# Varying a nanobody against a putative bacterial exonuclease

Our target is a putative exonuclease from bacteria: MTVITGHAVAIDFETANEARTSACSIGVAWIENGRVTATEEHLIRPRELRFNSFNSAIHGIRAEDVAGAPEFPEVWAALRERVQGRLILAHNAAFDLSVLRHTLTDYGLDWPACDYLCTVVLARRAWPTLTGHRLNHLADFLGIALDHHRAGSDAEACGRIALAATQEMGLRGFGEIEGTGISLGRIAPGGYSPCKGGKGRGKAPPRRPRVVA

Our starting nanobody, numbered sequentially rather than by an antibody scheme: QVQLVESGGGLVQPGGSLRLSCVASGFIFSNDEFAIMGWFRQAPGKEREGLSHIEGGSSGSTSYSDSVKGRFTISRDNAKNTVYLQMNSLKPEDTAVYYCARGRHYSYSKLVDGYWGQGTQVTVSS

Predicted structure:
Amino acid sequence: MTVITGHAVAIDFETANEARTSACSIGVAWIENGRVTATEEHLIRPRELRFNSFNSAIHGIRAEDVAGAPEFPEVWAALRERVQGRLILAHNAAFDLSVLRHTLTDYGLDWPACDYLCTVVLARRAWPTLTGHRLNHLADFLGIALDHHRAGSDAEACGRIALAATQEMGLRGFGEIEGTGISLGRIAPGGYSPCKGGKGRGKAPPRRPRVVA
Amino acid sequence: QVQLVESGGGLVQPGGSLRLSCVASGFIFSNDEFAIMGWFRQAPGKEREGLSHIEGGSSGSTSYSDSVKGRFTISRDNAKNTVYLQMNSLKPEDTAVYYCARGRHYSYSKLVDGYWGQGTQVTVSS
Repeated sequence: MTVITGHAVAIDFETANEARTSACSIGVAWIENGRVTATEEHLIRPRELRFNSFNSAIHGIRAEDVAGAPEFPEVWAALRERVQGRLILAHNAAFDLSVLRHTLTDYGLDWPACDYLCTVVLARRAWPTLTGHRLNHLADFLGIALDHHRAGSDAEACGRIALAATQEMGLRGFGEIEGTGISLGRIAPGGYSPCKGGKGRGKAPPRRPRVVA
Repeated sequence: QVQLVESGGGLVQPGGSLRLSCVASGFIFSNDEFAIMGWFRQAPGKEREGLSHIEGGSSGSTSYSDSVKGRFTISRDNAKNTVYLQMNSLKPEDTAVYYCARGRHYSYSKLVDGYWGQGTQVTVSS
């Protein structure tokens, strides 16, 4: 059976503070037929307009930027039917799926039924000798441009990293990932299980020349 | 458990210099590829302001806010698990409580697991 590569959705939440219910934006990248076909970003007004200065220093979003934005139910209504049943990708997916679950539950909304994959787990399997698996480190390593002025840029990079990792590992698409020893996560009404993997070291890619130790 | 201890604050004249230290414990900054540490300040009646960040692991990449770029330098000493802020050309408007903070982030724009030090006072006056 030839599994169709690249039917997925990459997501990237930003949060106002330490609470998992404090989402202030979501970036989305749609992946079809092995490539990113569209990106979106939605600002979100969290119920509490409390912005931790550390968070704002990193992502640049402040309370005034989202004071007039819709709350999560309206943003989610625009996304949920398209997300349902797709493979969700996120860089450190435990975080993004925790934000999704807690925020949906806080508003009394149903969870979508999706498998999900952590692109940190995937990237560590594909490139086990790299010293940096942060999104920007992987994007730099792969020659993927990050445009911090485009709202969906991080979600797009996440999706492209996932596609590159499947190619590096010799996979025809995301459907072969569980055959590598990685366990996809699951989210569904009434249930959640984590994405697992990264055991042992895979075949190392050839080393690239580097100046720094 | 994670602890951050700032030191090096005090009274200094305008145009002077001061070096702040933040000693970390409960984690090894150079071993955590997802850690980030930074300096913040809060003047009376103002919101806390981010000044500078430095990446953990082997990266060491730095970033500065426009308000301090060119005057302040963030650095680290991995053997001491310590991050520094060298502050030059100090002005009265730099008077504030200065805080060290640590977070972890996997992408440029999302942060998890924030910790703060207790702060150190910097006063710039004649």

Every structure here, and every verdict on whether a change helps, harms or preserves binding, is computed rather than measured.

## 1. Ser107Arg

The Ser107Arg variant is predicted to leave this nanobody less able to bind the target. Ser107, in CDR3, hydrogen-bonds to the target's Asp12 and rests against its Leu135. Arginine might seem a natural partner for aspartate, but the variant has no reliably modelled pose, so we can only suspect that its length is awkward here. The starting design remains our baseline.

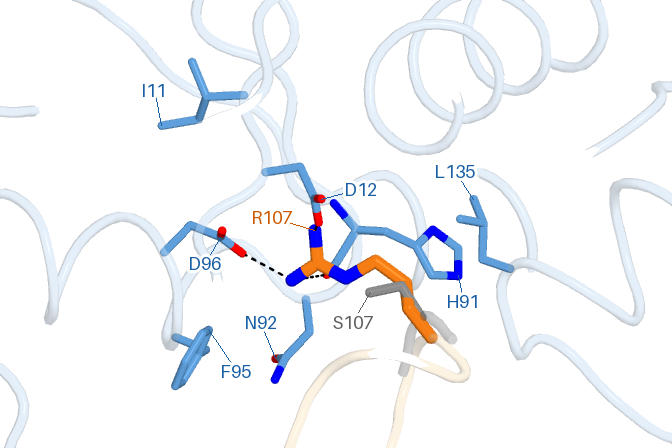
Ser107Arg near target Asp12, Asp96 and Leu135, with the old side chain gray, the new one orange and the target's residues blue. Here and below, any dashes link polar atoms that lie close in one sampled model; a bond that most other predictions lack is treated as absent in the text.

## 2. Phe34Ser

Next we evaluate Phe34Ser, and the result is a looser predicted binder than the baseline. Phe34, in CDR1, lies against the target's Val120, Arg124, His133 and Arg134, and its backbone hydrogen-bonds to Arg134. The serine variant cannot be placed with confidence. Presumably a small polar group cannot cover the surface that the ring covers. We keep phenylalanine.

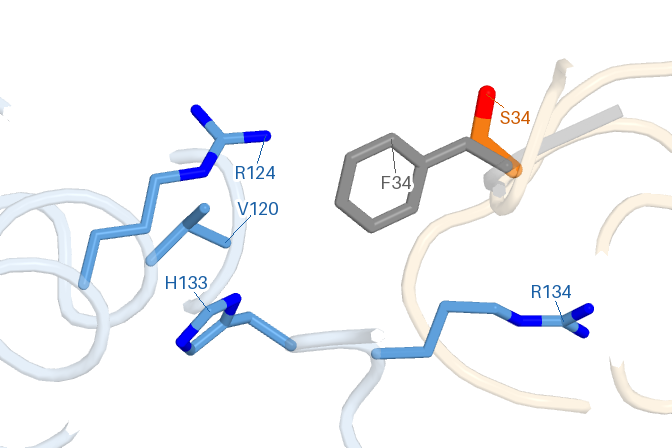
Phe34Ser beside target Val120, Arg124, His133 and Arg134.

## 3. His105Trp

His105Trp is computed to be neutral for binding. This CDR3 residue hydrogen-bonds to target Arg134 through its backbone, and tryptophan preserves that bond while also leaning on the arginine. Meanwhile, binder Glu33 loses its packing against target His133, as does binder Ser109 against target His59. Gain and losses may cancel, and the baseline stands.

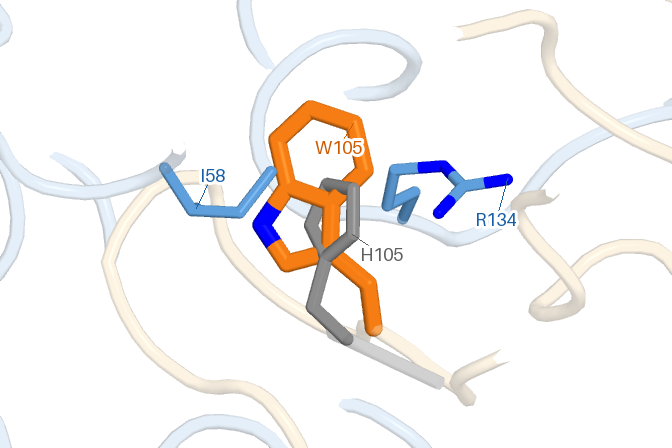
His105Trp with target Ile58 and Arg134.

## 4. Tyr106Met

The Tyr106Met variant is expected to bind the target less well. Tyr106, in CDR3, sits against the target's Asn92 and Val120 and pairs backbone to backbone with its Leu135. Methionine gives us no trustworthy pose to inspect, but a plausible reading is that a broad, rigid ring supports this stretch better than an aliphatic chain. Tyrosine stays.

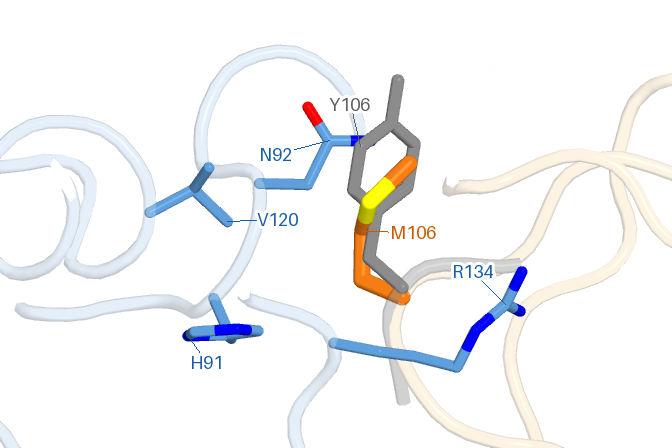
Tyr106Met among target His91, Asn92, Val120 and Arg134.

## 5. His53Leu

Now it is His53Leu under evaluation, and the modelled binder is far tighter than the baseline. In CDR2, histidine touches target Ile58, whereas leucine settles against Phe54 and Ala57 on the same helix. The binder's Ile36 and Leu111 take up contact with Ile58, although its Ser109 loses a hydrogen bond to target Glu14 and contact with His59.

Why such a gain? That helix face is hydrophobic, and replacing a polar ring with leucine probably lets a nonpolar cluster close around it. This variant becomes our baseline.

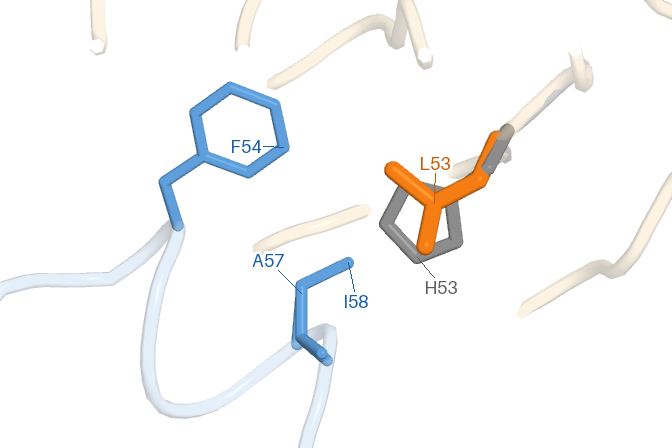
His53Leu against target Phe54, Ala57 and Ile58.

## 6. Tyr108Phe

Tyr108Phe is predicted to be unfavorable for binding. All we remove from this CDR3 residue is a hydroxyl, and either ring contacts the target's Asn136, Leu146 and His148. Farther away, binder Leu53 loses touch with target Ala57. The local contacts do not explain the decline, and we retain tyrosine.

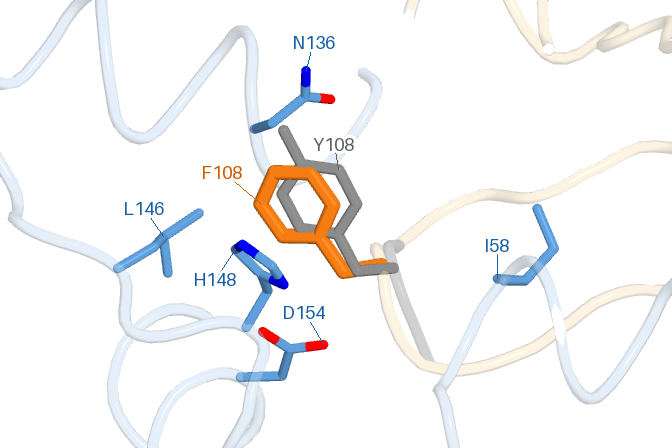
Tyr108Phe near target Asn136, Leu146 and His148.

## 7. Ser109Gly

The Ser109Gly variant is computed to leave the nanobody about as able to bind as before. In the baseline, this CDR3 serine hydrogen-bonds to the target's Asp12 and Asp154 and touches its Glu14. Glycine only grazes the surface nearby. Perhaps those bonds do little more than repay the cost of displacing water from the acids. Serine is carried forward.

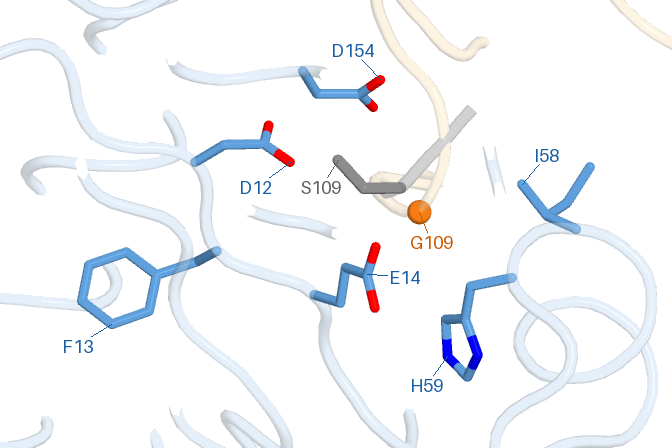
Ser109Gly with target Asp12, Glu14, His59 and Asp154.

## 8. Leu53Arg/Lys110Gly

Here we evaluate a pair, Leu53Arg/Lys110Gly, and predicted binding is far looser than the baseline's. Leu53 normally covers target Phe54 and Ala57. Lys110, in CDR3, forms salt bridges with the target's Asp12 and Asp96, hydrogen-bonds to its His91 backbone and lies against its Phe95.

No dependable pose emerges for the variant. A charge forced against the hydrophobic helix is a reasonable suspect, but this pair cannot separate the substitutions. The baseline is unchanged.

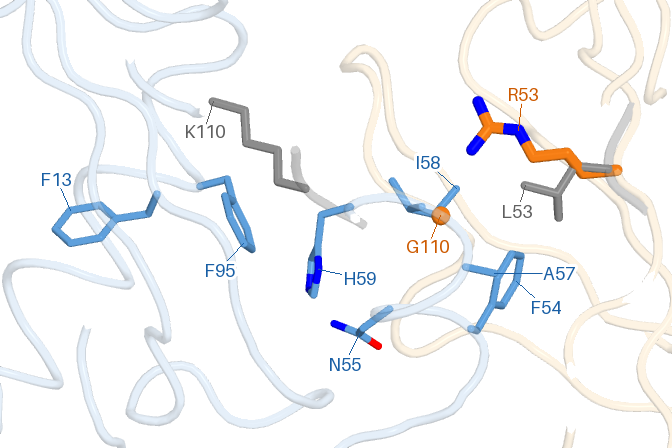
Leu53Arg/Lys110Gly laid onto the earlier design's pose, with target Phe54, Ala57, Ile58 and Phe95.

## 9. Ala35Trp/Ser58Val

Ala35Trp/Ser58Val is modelled as strongly unfavorable for binding. Ala35, in CDR1, offers a backbone hydrogen bond to target Arg134, while Ser58, in CDR2, merely brushes target Thr131. Neither replacement holds a consistent contact.

Notice the neighbors, too. Binder Phe34 loses its backbone bond to Arg134. Binder Glu33 gains a bond to that arginine's backbone, but gives up its salt bridge with target Arg124 and a hydrogen bond to His133. Tryptophan's bulk may be displacing CDR1, though valine could contribute. We take neither forward.

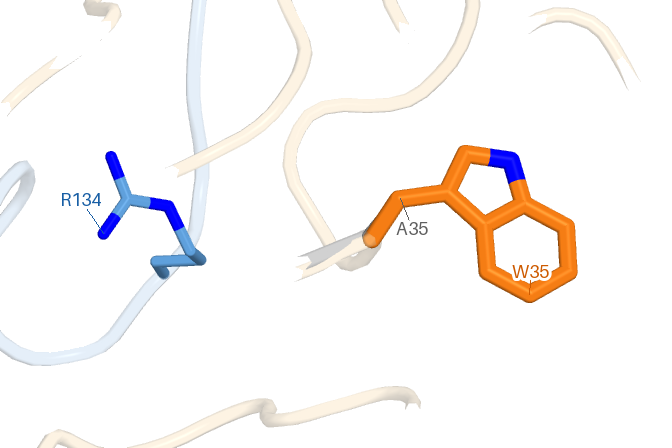
Ala35Trp beside target Arg134.

## 10. Lys110Gly/Gly114Val

The Lys110Gly/Gly114Val variant is predicted to leave the nanobody better able to bind. Both positions belong to CDR3. Gly110 surrenders lysine's salt bridges to target Asp12 and Asp96 and only skims Phe13 and Phe95. Val114 reaches target Phe54, where glycine has no lasting contact. The binder's His105 and Tyr108 also come against target Ile58, and Tyr108 against target Asp154.

Added packing may outweigh salt bridges that are costly to bury, but we cannot credit either substitution alone. Both enter the baseline.

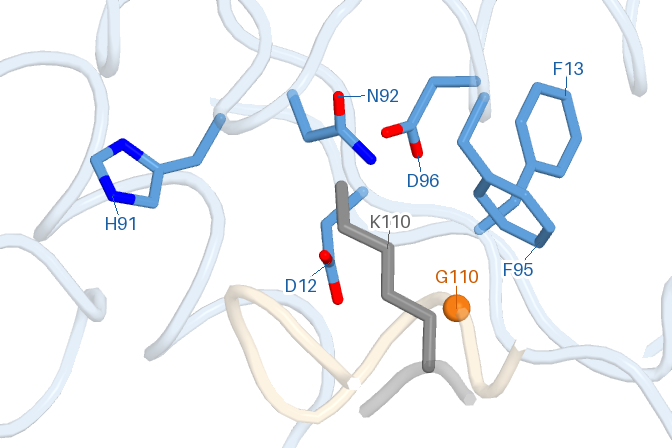
Lys110Gly among target Asp12, Phe13, Phe95 and Asp96.

## 11. Tyr108Ser

We turn to Tyr108Ser, and the computed binder is about as tight as the baseline. Tyrosine now contacts the target's Ile58, His148 and Asp154, hydrogen-bonding to His148 and, through its backbone, to Asp154. Serine sheds the ring's contacts, keeps the backbone bond and adds its own bond to Asp154. Given the phenylalanine result, a hydroxyl may matter more here than a ring, although the baselines differ. We continue with tyrosine.

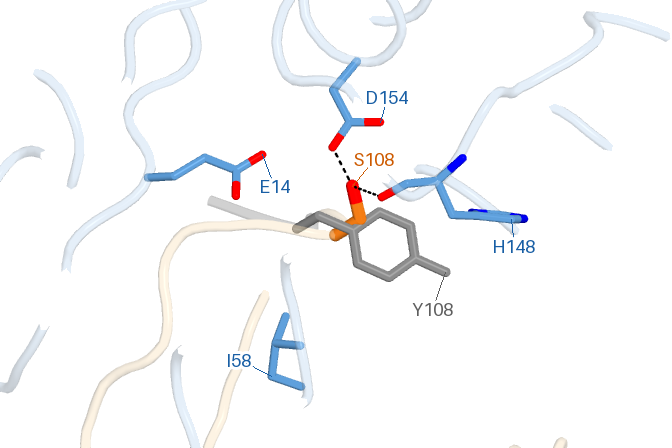
Tyr108Ser near target Ile58, His148 and Asp154.

## 12. His105Ser

His105Ser is predicted to be favorable for binding. Serine gives up histidine's packing against target Ile58 and Arg134 but preserves the backbone bond to Arg134. Around it, binder Ile36 and Tyr108 gain contact with that arginine, and binder Glu33 with target His133. In exchange, Tyr108 leaves target Asp154, and binder Val114 leaves target Phe54.

Remember that tryptophan is tolerated here on the starting design, so size alone is no explanation. In this setting, serine may let its neighbors arrange themselves better. It joins the baseline.

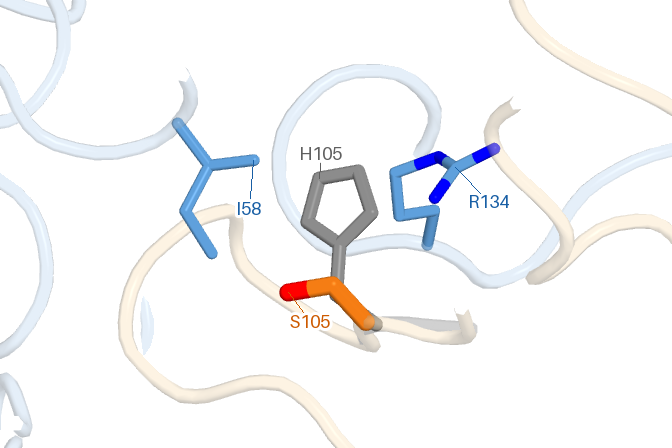
His105Ser with target Ile58 and Arg134.

## 13. Glu33Ser/Tyr106Leu

The Glu33Ser/Tyr106Leu variant is expected to be far less able to bind. In CDR1, Ser33 retains the backbone bond to target Arg134 but loses glutamate's salt bridge with Arg124 and its contacts with Gly132 and His133. Leu106 keeps the same partners as tyrosine.

Elsewhere, binder Glu55 loses its salt bridge with target Arg134, binder Ser107 releases target Asp12, and binder Tyr108 trades Arg134 for target Asn136. The polar network appears to loosen, and either substitution could be responsible. Both are set aside.

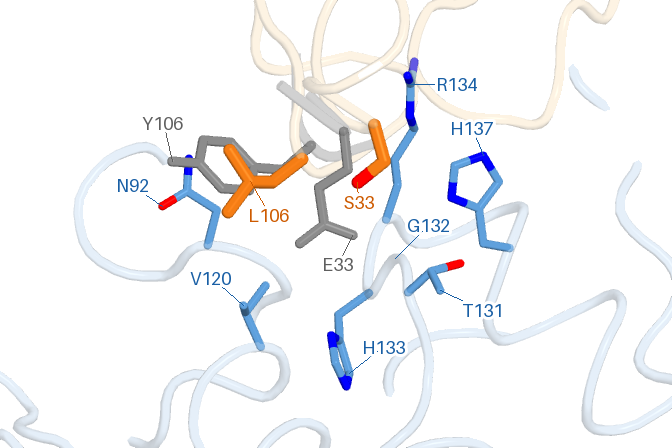
Glu33Ser/Tyr106Leu with target Asn92, Val120, Gly132, His133 and Arg134.

## 14. Arg102Ser

With Arg102Ser under evaluation, we get a predicted binder about as tight as the baseline. Arginine and serine alike make only glancing contact with target Phe54, which suggests that this CDR3 side chain contributes little to the interface. Binder Glu33 slips off target Gly132 at no evident cost. Arginine remains.

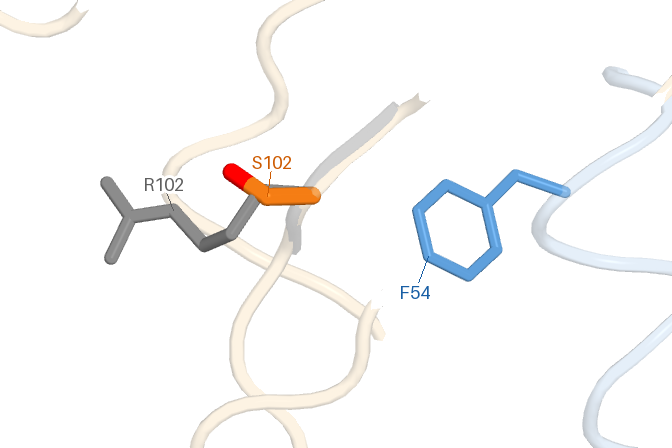
Arg102Ser near target Phe54.

## 15. Ser58Thr

Ser58Thr is modelled as neutral for binding. Threonine adds a methyl group to this CDR2 position, yet like serine it scarcely reaches target Thr131, and no other contact changes. The methyl probably has nothing to engage at this edge of the interface. We keep serine.

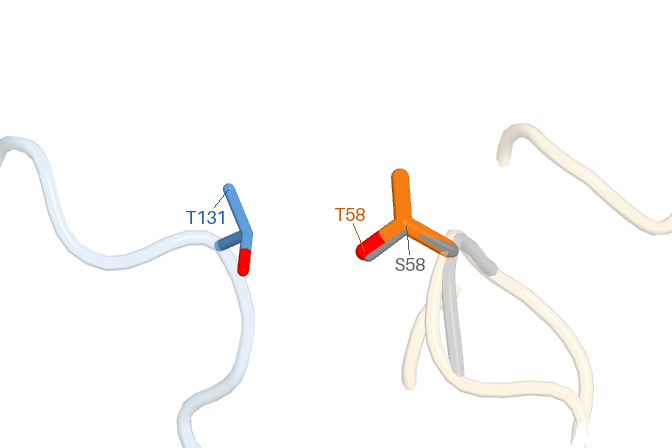
Ser58Thr beside target Thr131.

## 16. Ser107Arg

On the current baseline, the Ser107Arg variant is predicted to leave the nanobody less able to bind. This time we have contacts to examine. Arginine keeps serine's contact with target Leu135, replaces the hydrogen bond to Asp12 with salt bridges to Asp12 and Asp96, and bonds to the backbones of Phe13 and His91.

Binder Tyr108 and Val114 gain target His148 and Phe54, respectively, but binder Leu53 and Tyr108 both lose target Ile58, and binder Glu33 stops packing against target His133. Accommodating a long, charged side chain may cost more than its bonds return. Serine stays.

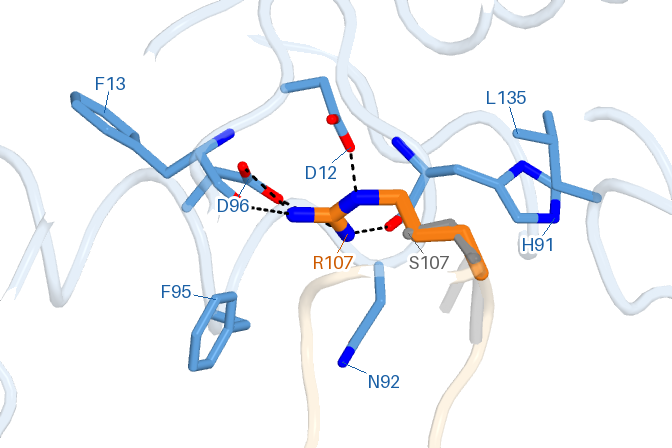
Ser107Arg among target Asp12, Phe13, His91, Asp96 and Leu135.

## 17. Tyr108Arg

It is Tyr108Arg that we evaluate now, and the computed binder is looser than the baseline. Tyrosine rests on the target's Ile58 and Arg134. Arginine instead forms salt bridges with its Glu14 and Asp154 and bonds to the backbones of its His148 and Arg150.

Nearby, binder Ser107 loses its bond to target Asp12, and binder Ser109 exchanges backbone pairing with target Thr15 for a bond to Phe13. Reaching the acids may distort the loop, so that an uncharged hydroxyl serves better. We keep tyrosine.

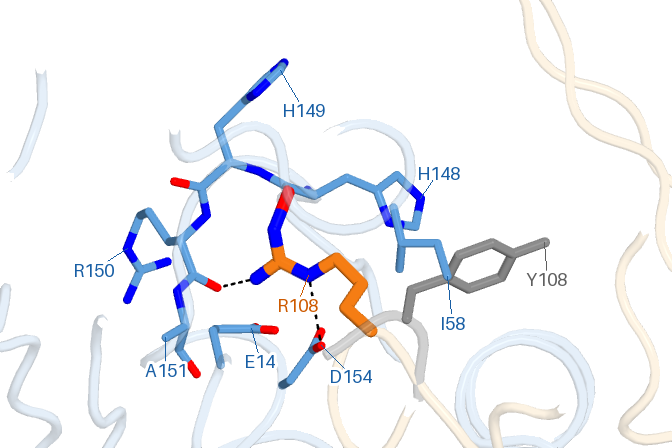
Tyr108Arg with target Glu14, Ile58, His148, Arg150 and Asp154.

## 18. Leu111Tyr

Leu111Tyr is predicted to be strongly unfavorable for binding. This CDR3 leucine fits against the target's Phe54, Asn55 and Ile58, and tyrosine retains only Phe54 and Ile58. Binder Val114 gains Phe54 while binder Leu53 loses it. Binder Tyr108 also leaves target Arg134, and binder Ser109 loses its backbone pairing with target Thr15. The larger, more polar ring probably crowds the hydrophobic cluster. Leucine is retained.

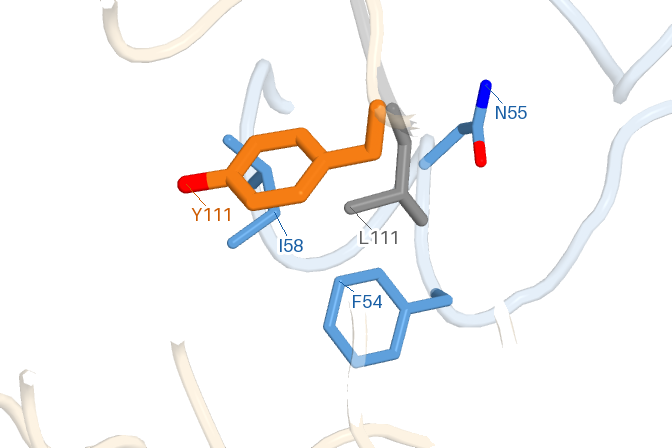
Leu111Tyr against target Phe54, Asn55 and Ile58.

## What this target wants from a binder

Our best design carries His53Leu/His105Ser/Lys110Gly/Gly114Val. Its interface is confidently modelled, and it is predicted to bind far better than the start.

Here is its sequence: QVQLVESGGGLVQPGGSLRLSCVASGFIFSNDEFAIMGWFRQAPGKEREGLSLIEGGSSGSTSYSDSVKGRFTISRDNAKNTVYLQMNSLKPEDTAVYYCARGRSYSYSGLVDVYWGQGTQVTVSS

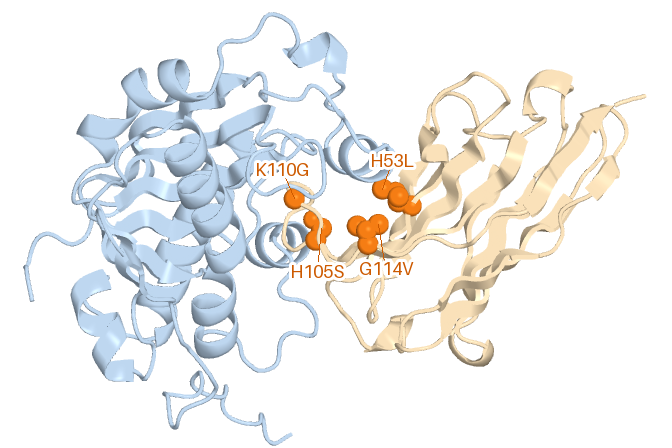
The whole final complex, with the target pale blue, the binder pale orange and the side chains that differ from the start as orange spheres.

So what do the predictions favor? First, well-fitted nonpolar side chains against the target helix bearing Phe54, Ala57 and Ile58. That means leucines at binder positions 53 and 111, supported by Ile36, Phe40, Ala101 and Trp116.

Second, they favor a close hold around target Arg134. Binder positions 33 to 35 and 105 supply backbone hydrogen bonds, while acidic Glu33 and Glu55 meet target Arg124 and Arg134. On the binder, aromatic residues suit 34 and 106, serine suits 105, and alanine is the safer choice at 35.

Third, they favor uncharged residues facing the target's acidic patch of Asp12, Glu14 and Asp154: serine at binder position 107, and tyrosine or serine at 108. Gly110 and Val114 are supported only as a pair, while positions 58, 102 and 109 tolerate the substitutions tried.

Finally, the predictions discourage arginine at 107 or 108, however inviting the salt bridges look, and they argue against polar rings, and probably charges, at 53 and 111.